Editing a minibinder against a DUF892 family protein

Our target is a DUF892 family protein from an Oscillospiraceae bacterium: MDTVRELLTEEECFSAVYKSAKMGAEAIINLLPKVTSDGLRSQMTRQLDGYERYAAAARRELERVGGPVKEENLIVRVTAKMGMAFHTLVDASTGHIAEMLIEGSNMNITDMTRLLNNCVDEEALRLVQEVVSFEGCNVEALKRYL

We start from this 89-residue minibinder: SILRDMLFRPYMFLIKILMDIARGAAKKIKETDDKKEKKKLKKKLKAAREYLKDAFDEMKAAGLDELADEDDIKAIEDLLKYAKKVLKE

All the structures and binding effects here are computed rather than measured, so they may be mistaken.

Trial 1 makes I2N, Y11V and Y51I. Binder I2 touches target E6, R114 and N118, Y11 rests on target L74 and V78, and Y51 covers target A85, T88 and L89. The result is expected to be a much weaker binder. N2 turns toward target L8, V11 keeps only L74, and I51 moves to target K81 and M84. Shrinking two aromatic side chains probably leaves hydrophobic surface uncovered. The starting sequence remains our working design.

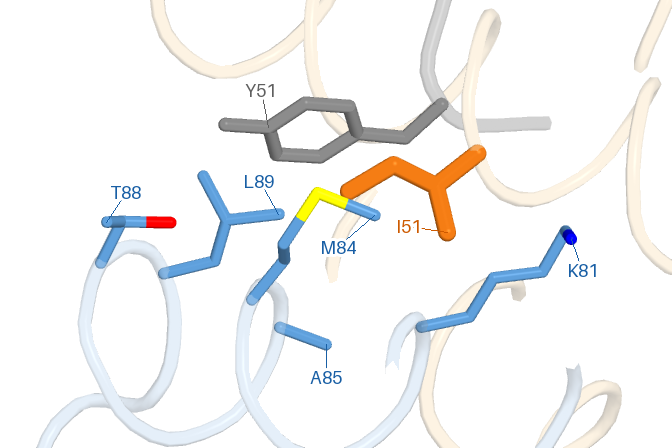
Y51I beside target K81, M84, A85, T88 and L89, with the old side chain gray, the new one orange and target residues blue. Each close-up shows one of several predicted models, with close polar atoms joined by dashes; the text counts only contacts that most of the models share.

Trial 2 combines S1A, L7F and D54E. Binder S1 grazes target E6, L7 lies against target E72, L74 and I75, and D54 forms a salt bridge with target K81. We expect a much weaker binder. All three new residues keep the same partners, so their contacts don't explain the drop.

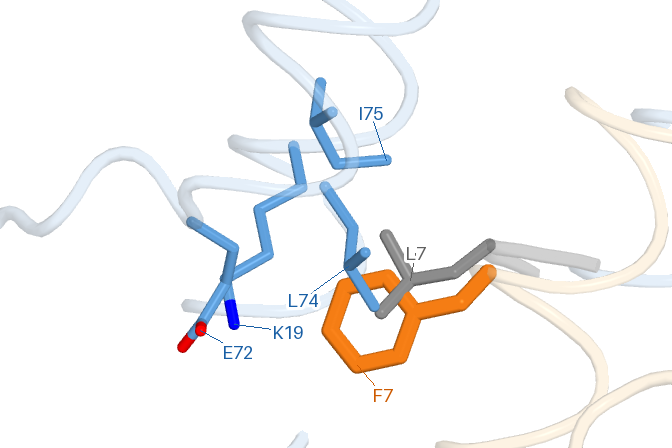
L7F beside target E72, L74 and I75.

Trial 3 puts A47R, Y51F and E58F into the binder's second helix. A47 brushes target L89, Y51 hydrogen-bonds to target T88, and E58 pairs with target R77 and K81. This design is expected to be a weaker binder. R47 and F51 both meet T88 and L89, while F58 lies on target R77, V78 and K81. Those contacts may not repay the lost salt bridges.

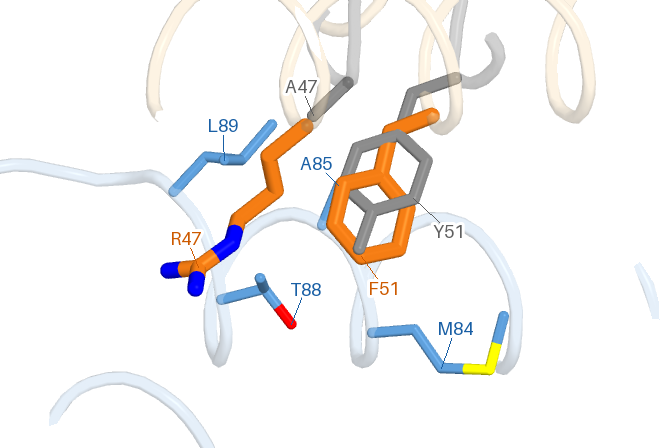
Y51F and A47R near target A85, T88 and L89.

In trial 4 we have L3A and E58K. Binder L3 skims target E12 and A16, and E58 bridges target R77 and K81. A much weaker binder is expected. The pose shifts, A3 has no lasting contact, and K58 sits near K81. Replacing attraction with repulsion is a likely contributor.

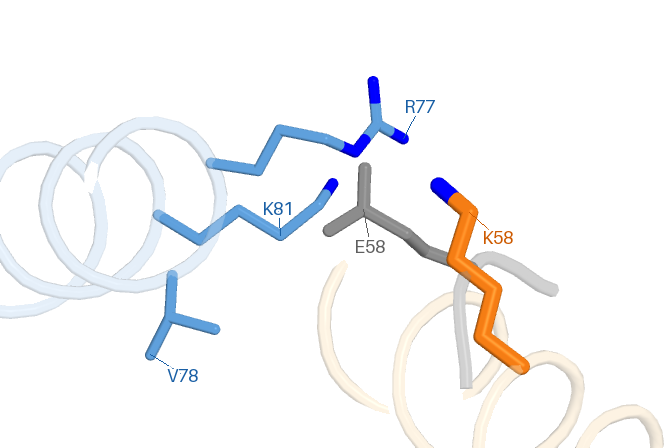
E58K beside target R77, V78 and K81.

Trial 5 swaps neighbours in the binder's first helix, with F13L and L14F. F13 sits against target M82, E103 and M107, and L14 against target K81 and M82. The swap is expected to give a much weaker binder. F14 adds target A85, but L13 holds only M107. It seems a ring next door cannot replace the ring at 13.

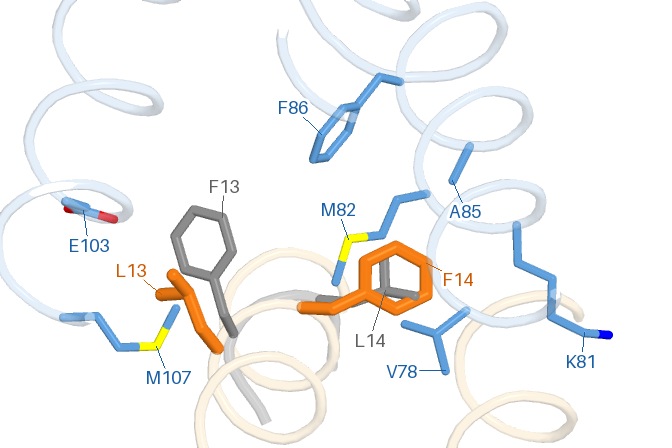
L14F and F13L among target K81, M82, A85, E103 and M107.

Trial 6 pairs R9D with E58F. Binder R9 forms a salt bridge with target D111, though it lies near the positive target R114, and E58 pairs with target R77 and K81. Here we expect a much weaker binder. The pose moves, D9 hardly reaches the target, and F58 makes contact without charge pairing. Losing salt bridges on both helices is the probable cost.

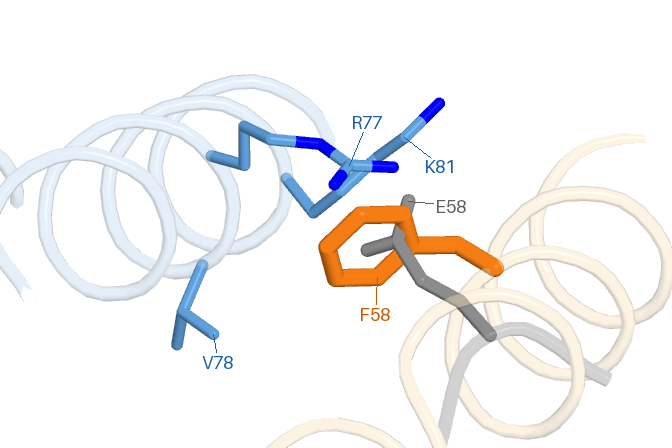
E58F against target R77, V78 and K81.

Trial 7 brings in two serines, I2S and D54S. Binder I2 touches target E6, R114 and N118, and D54 pairs with target K81. The variant is expected to be a weaker binder. In a shifted pose, S2 only grazes E6, and S54 hydrogen-bonds to K81. Serine plausibly offers too little bulk at one site and lacks the charge at the other.

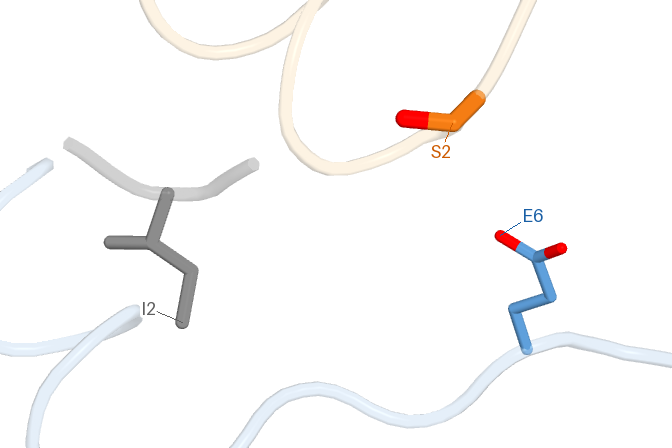
I2S near target E6, with the old binder laid onto the new pose.

Trial 8 makes M6Q, Y11F and Y51E. Binder M6 nestles among target A16, S20, D111 and M112, Y11 meets target L74 and V78, and Y51 covers target A85, T88 and L89. We expect a weaker binder. F11 keeps its partners, but Q6 retains only A16, and E51 takes over target K81 from binder D54. Polar replacements at 6 and 51 probably sacrifice useful packing.

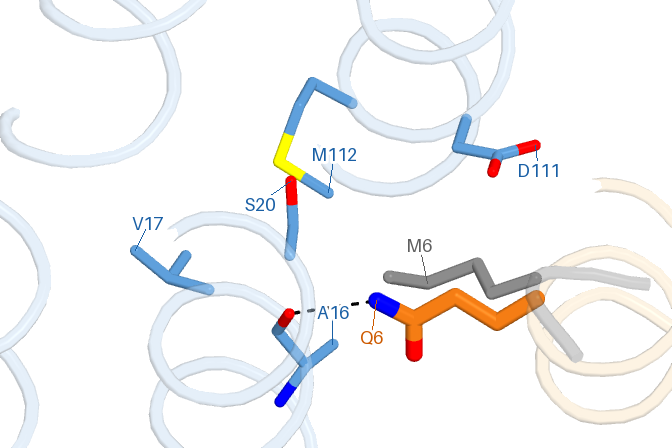
M6Q among target A16, S20, D111 and M112.

Trial 9 tries I2T, D54N and E58D. Binder I2 lies by target E6, R114 and N118, both acids pair with target K81, and E58 also reaches target R77. The expectation is a weaker binder. T2 hydrogen-bonds to E6 and N54 to K81, while D58 keeps both bridges but no longer rests along R77. Reduced packing and one lost charge may outweigh the new hydrogen bonds.

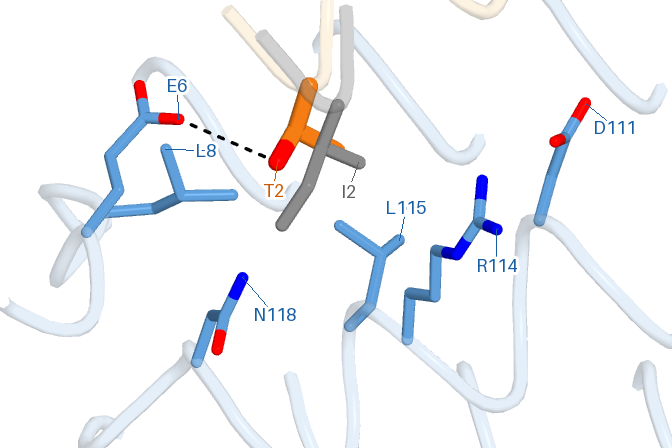
I2T near target E6, L8, R114 and N118.

Trial 10 makes D54Y and E58I, replacing the binder acids that face target R77 and K81. This is expected to be a much weaker binder. Y54 leans on K81, and I58 turns to target L74 and V78. The positive patch presumably prefers acidic partners.

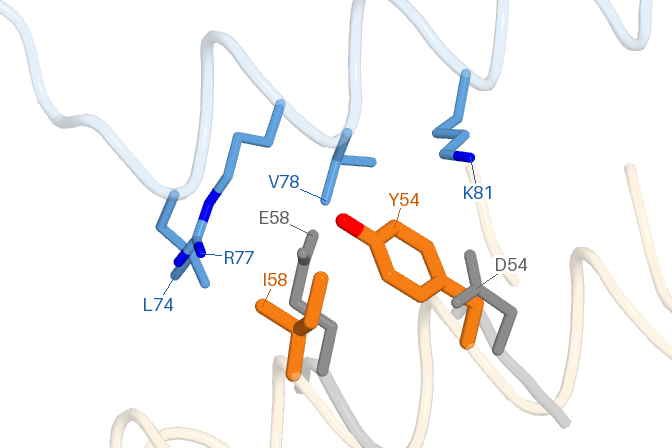
E58I and D54Y beside target L74, R77, V78 and K81.

Trial 11 combines P10M and I17R in the binder's first helix. P10 touches target M23 and V78, and I17 touches target F86. We expect a stronger binder. M10 keeps both partners and adds target I75, while R17 keeps F86, reaches target M100 and forms a salt bridge with target E103. Methionine suits a helix better than proline, and arginine offers a greasy stem with a charged tip, so either edit could be helping. The gain comes despite binder Y51 losing its hydrogen bond to target T88. Both edits enter the working design.

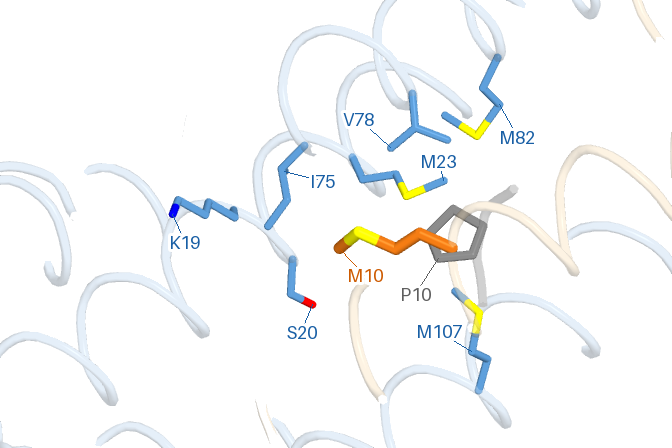
P10M among target M23, I75 and V78.

Trial 12 makes I15M, A25L and K28L, at first-helix binder positions with no lasting target contact. A much weaker binder is expected. The new residues make none either. Contacts rearrange near the binder's N-terminus, but they offer no clear explanation.

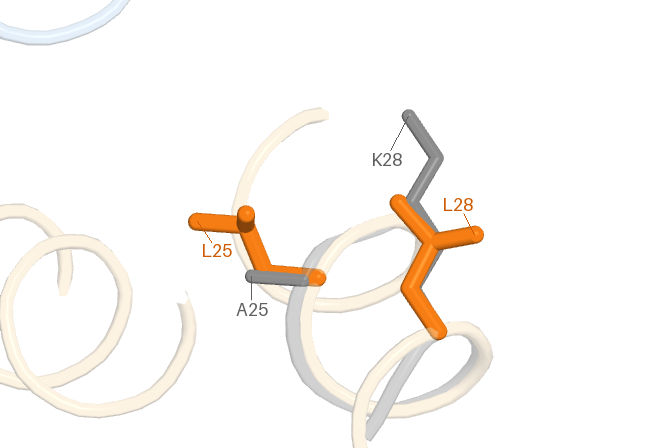
K28L and A25L, with the old binder laid onto the new pose and no target residue close enough to draw.

Trial 13 brings R9Y, Y11F and R17V. Binder R9 pairs with target D111, Y11 touches target V78, and R17 pairs with target E103. The design is expected to be a weaker binder. Y9 hydrogen-bonds to target R114, F11 keeps V78, and V17 still meets target F86 and M100. With that packing preserved, the missing salt bridges look like the cause.

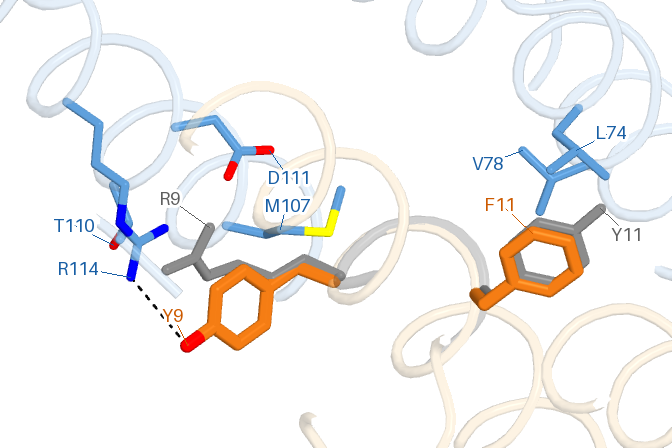
R9Y and Y11F near target V78, M107, D111 and R114.

In trial 14 the edits are F13R and L18F. Binder F13 now sits among target M82, F86, E103, G104 and M107, while L18 brushes target A85 and L89. We expect a much weaker binder. F18 settles on A85, and R13 pairs with E103 and hydrogen-bonds to the backbone of target M100, but gives up the ring's hydrophobic partners. That suggests this site values nonpolar bulk over another charge.

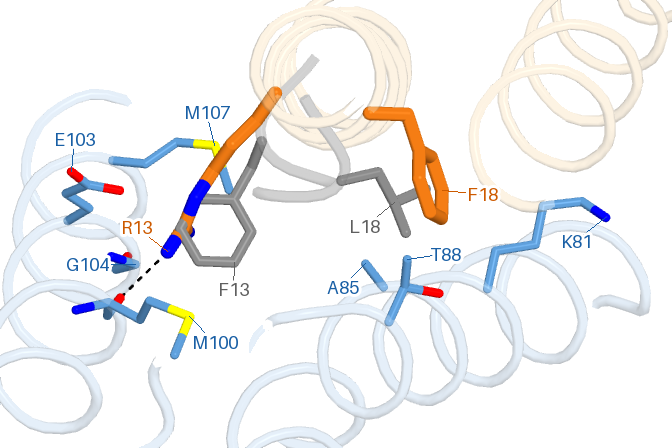
F13R and L18F near target A85, M100, E103 and M107.

Trial 15 makes L3D, K44I and A47M. Binder L3 touches target L8 and E12, K44 hydrogen-bonds to the backbone of target L89 and pairs with target D91, and A47 grazes L89. This is expected to be a much weaker binder. D3 turns to pair with target K19, I44 nearly loses contact, and M47 meets target T88 and L89. The grip lost at 3 and 44 may outweigh those gains.

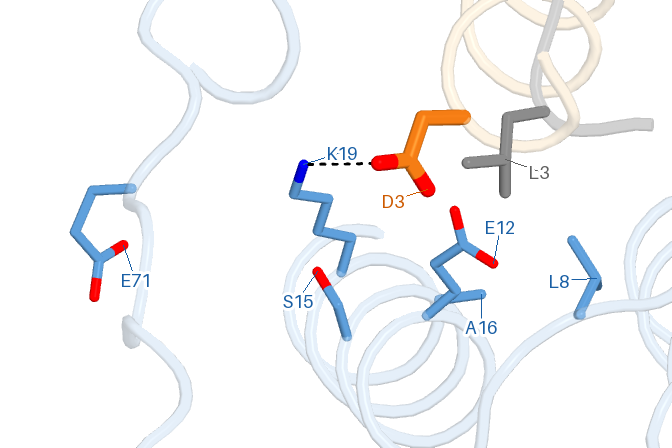
L3D near target L8, E12 and K19.

Trial 16 combines I21S, A25L and A48V. Binder I21 rests on target L89, A48 just reaches it, and A25 has no lasting partner. The result is expected to be a stronger binder. The pose shifts, and S21 touches target A85 and hydrogen-bonds to both the backbone and side chain of target T88. L25 reaches target V90, and V48 meets target M84 and T88. A25L found no partner in trial 12, so its value probably depends on the accompanying edits and the pose. All three join the working design.

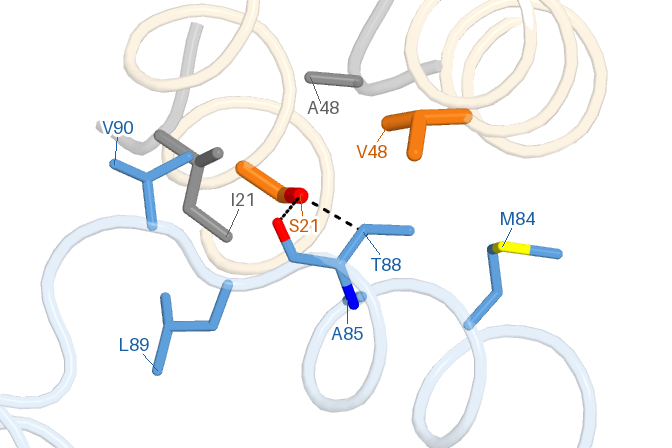
I21S and A48V beside target M84, A85, T88, L89 and V90.

Our best design overall therefore carries P10M, I17R, I21S, A25L and A48V, and it is expected to be a much stronger binder than the start, with a confidently predicted interface.

Here is its sequence: SILRDMLFRMYMFLIKRLMDSARGLAKKIKETDDKKEKKKLKKKLKAVREYLKDAFDEMKAAGLDELADEDDIKAIEDLLKYAKKVLKE

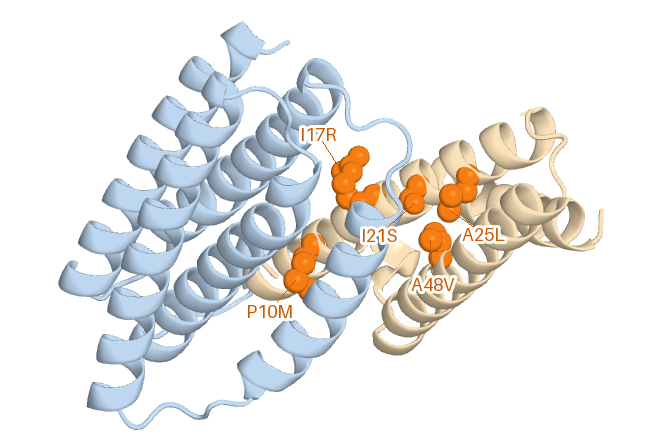
The whole final complex, with the target pale blue, the binder pale orange and side chains that differ from the start as orange spheres.

So what does this target want? Since the edits always came in groups, our reading of any one position is an inference. The predictions favor a hydrophobic face on the binder's first helix, with I2 and M6 near its start, M10 and L14 over target V78, and an aromatic F13 against target M82 and M107. Around that face they favor matched charges: binder D5 with target R114, R9 with target D111, K16 and R17 with target E103, and E58 with target R77 and K81. Along target A80 to V90, they favor a small hydrogen-bonding residue at binder position 21, together with nonpolar L25 and V48 and the broad ring of Y51.

The predictions argue against removing the ring at binder position 13, making positions 2 or 6 polar, and neutralizing or reversing the charges at 9 and 58. They favor a new salt bridge when it adds to the existing hydrophobic packing, as at 17, over one that replaces that packing.